Interviewer: The target is a STAS/SEC14 domain-containing protein from Archangium.

Target sequence: MDVDKQHALIDLVLDGLIRQEEMRKLAEEFKSIIRKLSGRSIKVKADMRTLRASSPEVAEMLGEVQRYAVQHGVMRMAELVNSPLVALQLNRLERESGAAKIVRRFGDDQTALHWLLHGERASLSA

Starting binder: QLSAKELLEKFESQLQEIEEYLKSFIVYAKKKSKENEEQEESLREYLKEALTLYRKIKKEIKIVKRELKEENQ

Predicted complex (target, then binder):
């Protein structure tokens, strides 16, 4: 998990089948970083292209992390997702956590980063 | 660019993942519904969404398999 302090950007990669203890450690680290960036416009890039669908129990832990992010100042969350099952799981979690309003999905790093840094800003010539 | 064989392998892998997930999710949903009856309806609706995805991928597999047979004929 990497942090770009200049942009208040958290860059994380979720890979494979995440076990409960691994998810707990990830959640603790993520929340700690959010607290250190308190008062900033926090942005999250989550690369989940190699993520496998989590067990239902681990998925609930991810949903709690999403809820925490919404409640603590995360303004934009970009997700990179390949698996349709992972997307389905994320759709449910984001509906339940309230994160759906701040999440968008992208096919590549560059478009995700552009949206995270600049939002919906159109080019100077529309 | 994915060949028909590569598409088939991809879809079959996705189908297997969904099957494994559904087995674990059904067990989880039964347990969770007993603990909190209010969640039963939302869990059932999510299960329907997962089954819809499963059927979609099964249909895609049938289409790709038909195309592969026609190429080999």
């Amino acid at each position: 998990m990497d942090v770009d302090k200049q942009h208040a950007l958290i860059d994380l990669v979720l890979d494979g089948l995440i076990r409960q203890e691994e998810m707990r450690k990830l959640a603790e680290e993520f929340k700690s970083i959010i607290r250190k960036l308190s008062g900033r416009s926090i942005k999250v890039k989550a690369d989940m292209r190699t993520l496998r669908a989590s067990s239902p129990e681990v998925a609930e832990m991810l949903g709690e992390v999403q809820r925490y992010a919404v409640q603590h100042g995360v303004m934009r969350m970009a997700e990179l997702v390949n698996s349709p099952l992972v997307a389905l799981q994320l759709n449910r979690l984001e509906r339940e956590s309230g994160a759906a309003k701040i999440v968008r999905r992208f096919g590549d790093d560059q478009t995700a980063l552009h949206w995270l840094l600049h939002g919906e800003r159109a080019s100077l010539s529309a | 660019q994915l060949s028909a064989k590569e598409l088939l392998e991809k879809f079959e892998s996705q189908l297997q993942e969904i099957e494994e997930y559904l087995k674990s999710f059904i067990v989880y949903a039964k347990k969770k519904s007993k603990e909190n009856e209010e969640q039963e309806e939302s869990l059932r609706e999510y299960l329907k969404e997962a089954l819809t995805l499963y059927r979609k991928i099964k249909k895609e597999i049938k289409i790709v398999k038909r195309e592969l047979k026609e190429e080999n004929q």

All structures, and all verdicts on whether binding rises, falls or holds, are computed rather than measured.

Which way does binding move with the binder substitution E49P?

Designer: Sharply downward, by prediction. E49, in helix 2, forms a salt bridge with target R95, whereas proline only grazes target L88. Binder Y28 also loses its hydrogen bond to target E60. Lacking a backbone NH, proline may disturb the helix too.

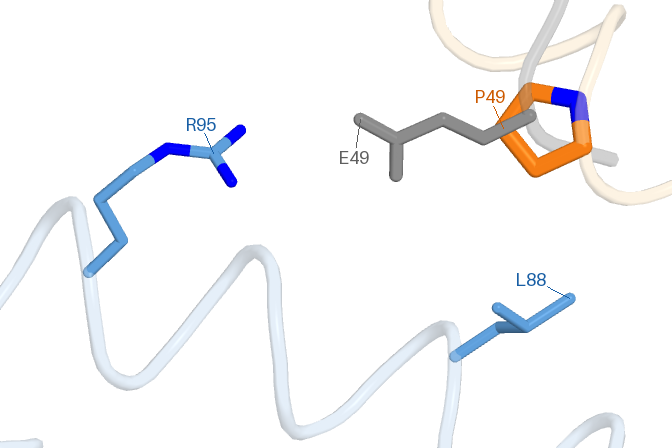
E49P beside target L88 and R95, with the old side chain gray, the new one orange and target residues blue. Here and below, any dashes link polar atoms that lie close in one sampled model; the text goes by what most predictions agree on, which may be fewer bonds.

Interviewer: Is E49D/I57M tolerated without loss of affinity?

Designer: No, predicted affinity drops steeply. In the template, our best design so far, E49 pairs with target R95, and I57, also in helix 2, brushes target P84. This candidate cannot be placed reliably. Aspartate may be too short, but neither substitution can be singled out.

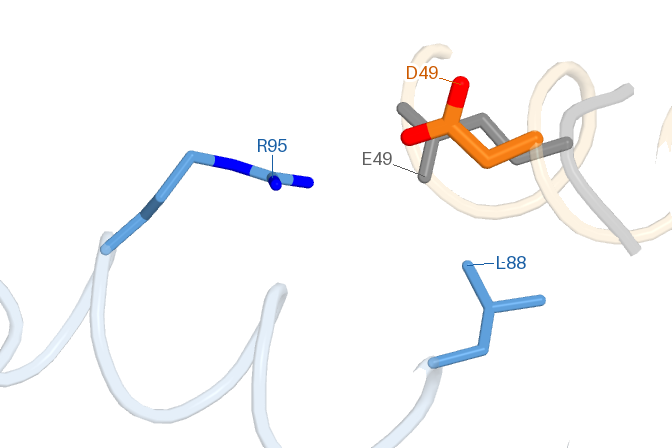
E49D with target L88 and R95.

Interviewer: Is Q14K likely to hurt the interaction?

Designer: Yes, it is expected to hurt badly. Q14, in helix 1, rests against target P84, and with lysine no dependable bound arrangement emerges. A long, charged side chain may suit that proline ring poorly.

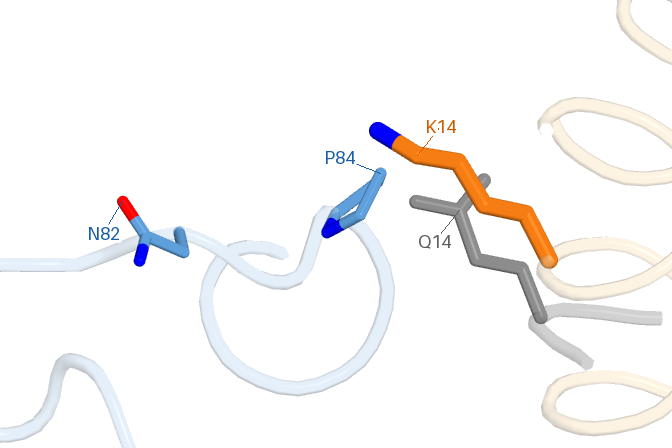
Q14K with target N82 and P84.

Interviewer: Does Y46F damage binding?

Designer: It doesn't; predicted binding improves, and this becomes the template. Either ring on helix 2 lies against target L88, Q89 and R92. Hydrogen bonds appear elsewhere, from binder Y21, Q39 and S42 to target Q89, E60 and E96, respectively. Removing the hydroxyl may let both helices settle more favorably.

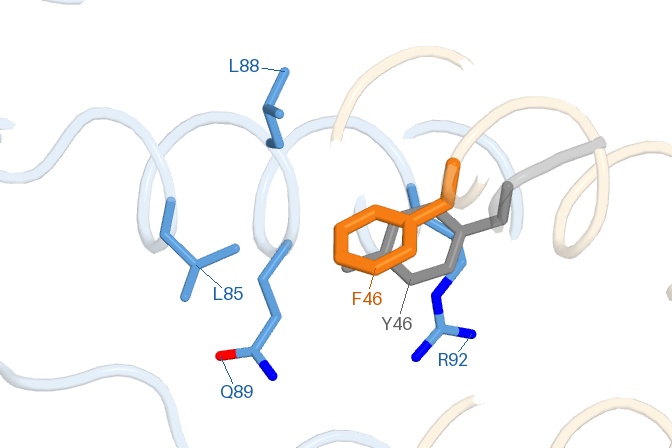
Y46F with target L85, L88, Q89 and R92.

Interviewer: Would L43E be preferred over the template?

Designer: No, the template is modelled to bind far better. L43, in helix 2, leans on target R92, while glutamate only skims target P56. Despite new polar contacts elsewhere, binder Y21 and Y28 lose their hydrogen bonds to target Q89 and E60. Nonpolar contact with the arginine seems more useful here than an opposite charge.

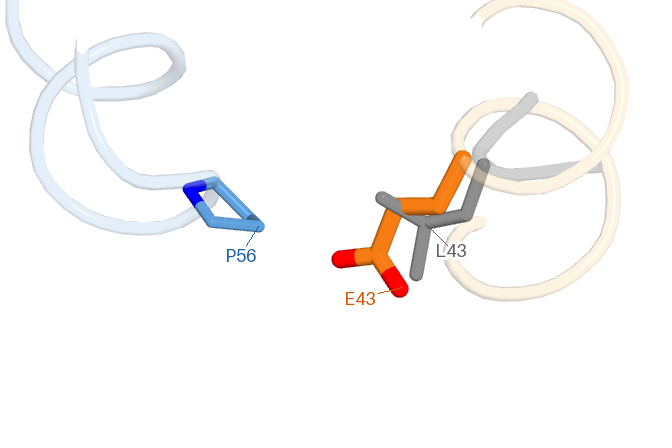
L43E near target P56, with the old binder laid onto the new pose.

Interviewer: In which direction does Q14N/F25Y shift binding?

Designer: Predicted binding deteriorates greatly. On the template's helix 1, Q14 meets target P84, and F25 lightly touches target P56 and R92. The candidate has no trustworthy placement, so contacts cannot show whether the shorter amide or the added hydroxyl is responsible.

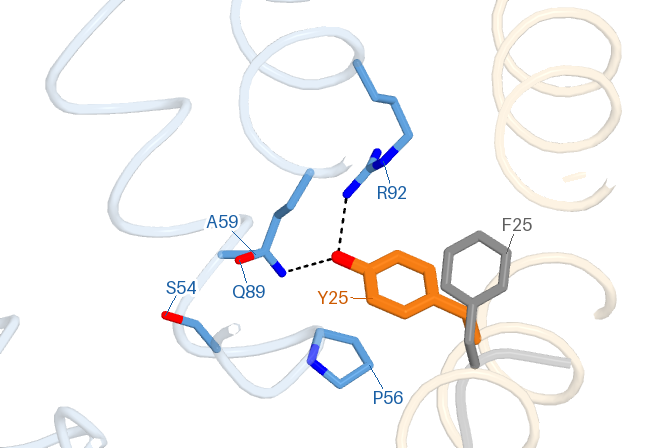
F25Y with target P56, Q89 and R92.

Interviewer: Does affinity survive E45S?

Designer: No, some computed affinity is lost. E45, in helix 2, makes a salt bridge with target R95, but serine finds no lasting contact, probably because it is too short. The hydrogen bond from binder Q39 to target E60 also goes.

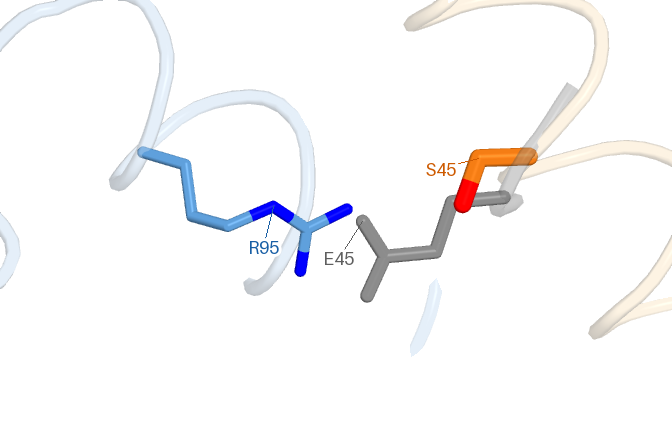
E45S with target R95.

Interviewer: Would Q14D/F46Y harm the interaction?

Designer: Yes, severely, the prediction says. Aspartate still meets target P84, and tyrosine still covers target L88, Q89 and R92. However, the hydrogen bonds that arrived with Y46F vanish. That suggests the restored hydroxyl contributes, though the new charge at binder position 14 may too.

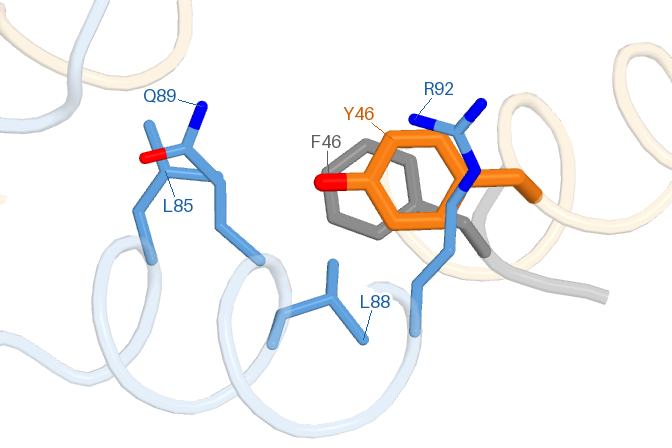
F46Y with target L85, L88, Q89 and R92.

Interviewer: Assess whether F46M damages binding.

Designer: It does; modelled binding suffers. Methionine keeps the contacts with target L88, Q89 and R92, and binder E17 and E20 gain polar partners, but binder Y21 loses its hydrogen bond to target Q89. A flexible chain may brace this patch less well than a phenyl ring.

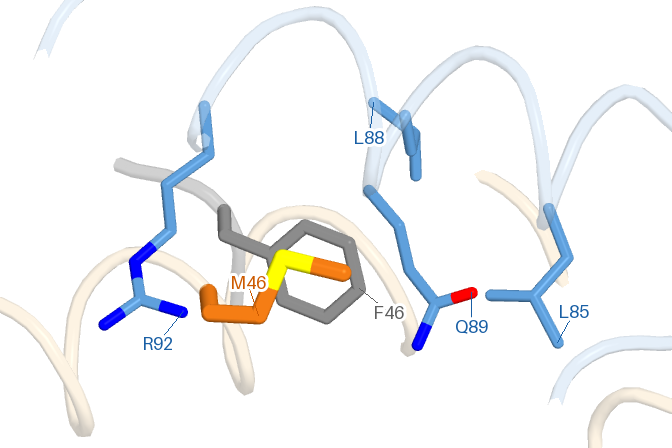
F46M with target L85, L88, Q89 and R92.

Interviewer: Does Y21H/F46D engage the target better than the template?

Designer: No, the predictions strongly favor the template, and give this candidate no convincing pose. Y21, in helix 1, otherwise touches target A53 and L85 and hydrogen-bonds to Q89, while F46 covers target L88, Q89 and R92. Shrinking both and adding a charge probably removes too much nonpolar surface.

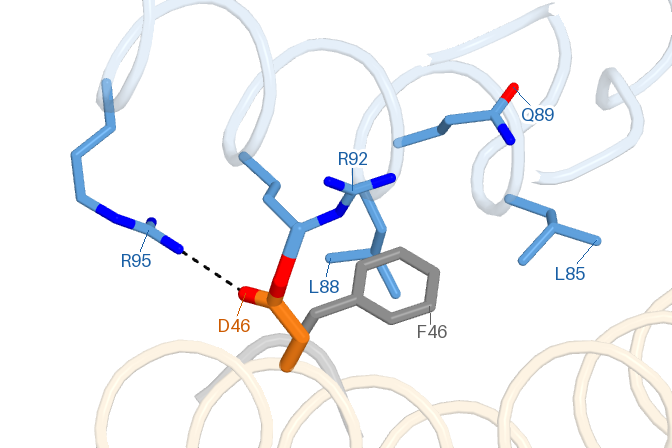
F46D with target L88, Q89, R92 and R95.

Interviewer: Which way does S24I/K31R take binding?

Designer: Upward, as computed, and both substitutions enter the template. On helix 1, isoleucine sits against target P56, which serine hardly reaches. Arginine forms a salt bridge with target E57, where lysine has no stable partner. Binder Y21 also gains a hydrogen bond to the backbone of target S54. Nonpolar contact and charge pairing could each help, but their shares are unknown.

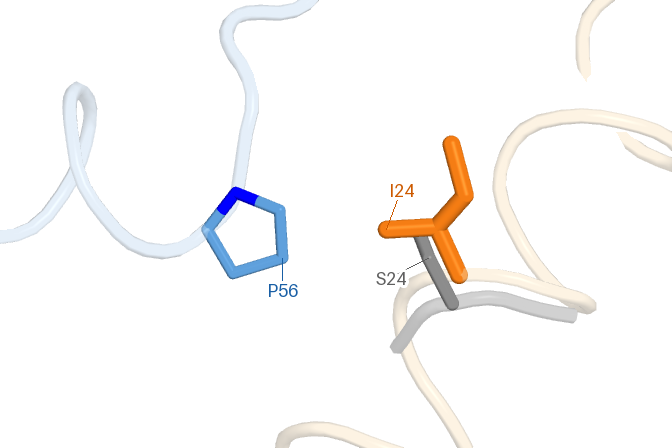
S24I with target P56.

Interviewer: Can the binder take Q14V/S42R without losing affinity?

Designer: No, the predicted loss is large. Valine keeps the contact with target P84. On helix 2, arginine replaces serine's hydrogen bond to target E96 with salt bridges to target E60 and E96. Yet binder I24 leaves target P56, and binder Y21 and Y28 lose their bonds to target Q89 and E60. New salt bridges may not repay a disturbed fit, though valine could share the blame.

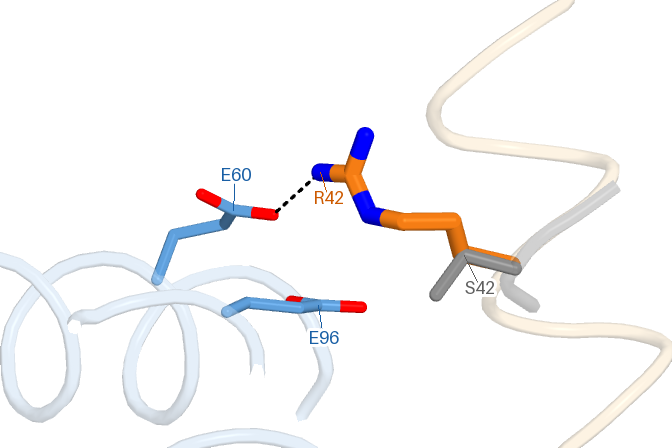
S42R with target E60 and E96, the old binder superimposed on the new pose.

Interviewer: Is Y21F/A50F likely to weaken the interaction?

Designer: Yes, it is predicted to be much weaker. Without its hydroxyl, binder residue 21 loses the hydrogen bonds to target S54 and Q89, keeping only target L85. On helix 2, A50 grazes target L88, whereas phenylalanine meets target L85. The lost bonds, the added bulk or both could be responsible.

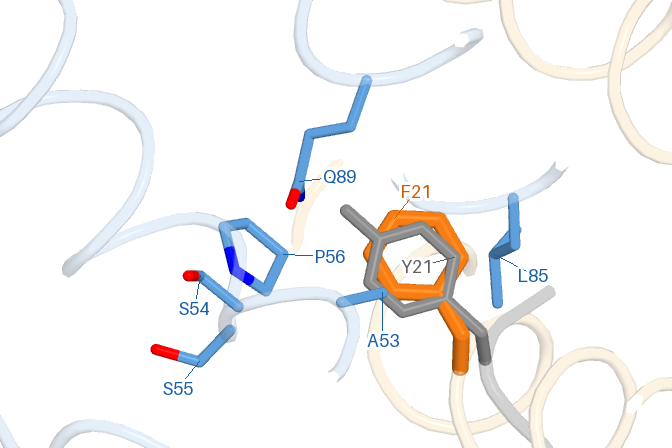
Y21F with target A53, S54, P56, L85 and Q89.

Interviewer: Does F25Y alone damage binding?

Designer: It does; computed binding suffers heavily. Phenylalanine just brushes target P56 and R92, while tyrosine presses against P56 and hydrogen-bonds to target Q89. Meanwhile binder Y28 loses contact with target E57, and binder Q39 loses its bond to target E96. Accommodating the hydroxyl may unsettle those neighbors.

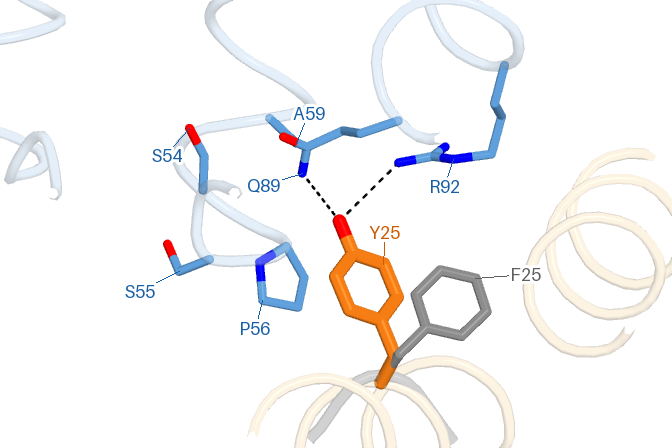
F25Y with target S54, P56, Q89 and R92.

Interviewer: Would E45Q/L51K be preferred over the template?

Designer: Yes, it is predicted to bind better, and both helix 2 substitutions are carried forward. Glutamine gives up the salt bridge but lies against target R95, which now hydrogen-bonds with the backbone and side chain of binder S42. Taken with E45S, this suggests that reaching R95 matters more than charge. Neither leucine nor lysine at binder position 51 holds a target contact, but an indirect contribution is possible.

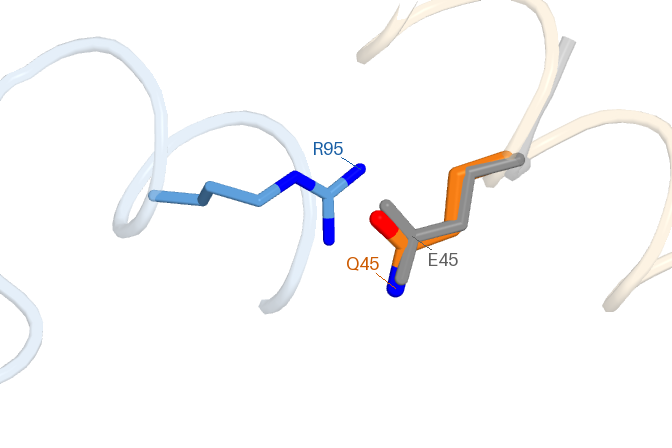
E45Q with target R95.

Interviewer: On this template, which way does Q14N/F25Y move binding?

Designer: Far downward, by prediction. The shorter asparagine loosens the contact with target P84. Tyrosine again turns a light touch on target P56 into a firm one and bonds to target Q89, but binder Y21 loses P56, and binder Y28 loses target E57. The tyrosines at binder positions 21 and 25 may compete for space.

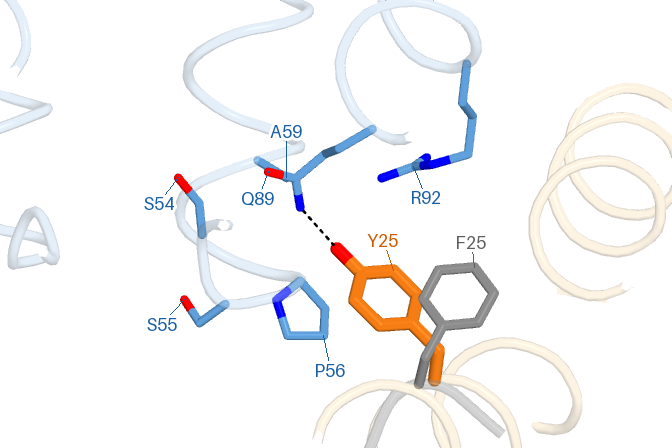
F25Y with target S54, P56, Q89 and R92.

Interviewer: Is F25Y by itself tolerated on this template?

Designer: No, expected affinity falls steeply even with Q14 intact. Tyrosine lies against target S55 and P56 and hydrogen-bonds to target Q89 and R92, well beyond phenylalanine's light touch. Binder Y21 and Y28 again lose target P56 and E57, respectively, although the contacts don't fully explain so large a drop.

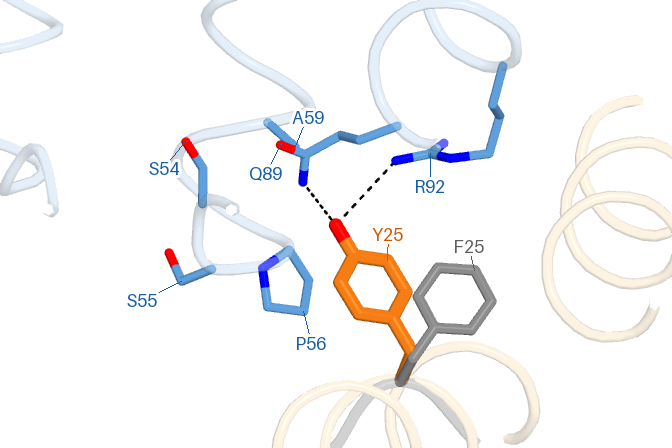
F25Y with target S55, P56, Q89 and R92.

Interviewer: Which design is best overall?

Designer: The one carrying S24I/K31R/E45Q/Y46F/L51K. It is predicted to bind far better than the start, with a confidently modelled interface.

Final binder: QLSAKELLEKFESQLQEIEEYLKIFIVYAKRKSKENEEQEESLRQFLKEAKTLYRKIKKEIKIVKRELKEENQ

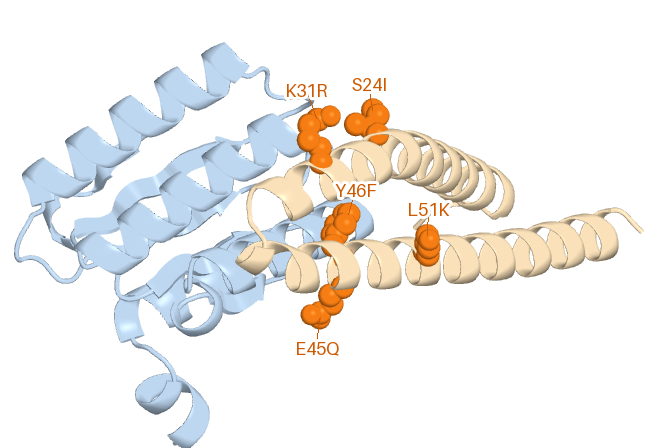
The final complex, target pale blue and binder pale orange, with side chains that differ from the start as orange spheres.

Interviewer: What does this target want from a binder?

Designer: The predictions favor a nonpolar center with polar contacts around it. Target P84, L85 and L88 take the binder's I18, L53 and F46, where phenylalanine beats tyrosine and methionine. They also favor keeping glutamine at binder position 14 against target P84, and leucine at 43 against target R92.

Around target P56, the favored binder has nonpolar I24 and the tyrosines Y21 and Y28, which supply both ring contact and hydrogen bonds. At the edges, binder R31 pairs with target E57, while neutral, polar Q39, S42 and Q45 on the binder engage target E60, R95 and E96. The evidence for I24, R31 and Q45 comes only from paired substitutions.

In the binder, the predictions disfavor proline at 49, lysine at 14, glutamate at 43, serine at 45 and tyrosine at 25. Added hydrogen bonds or salt bridges tend not to pay when Y21 and Y28 lose their contacts in exchange.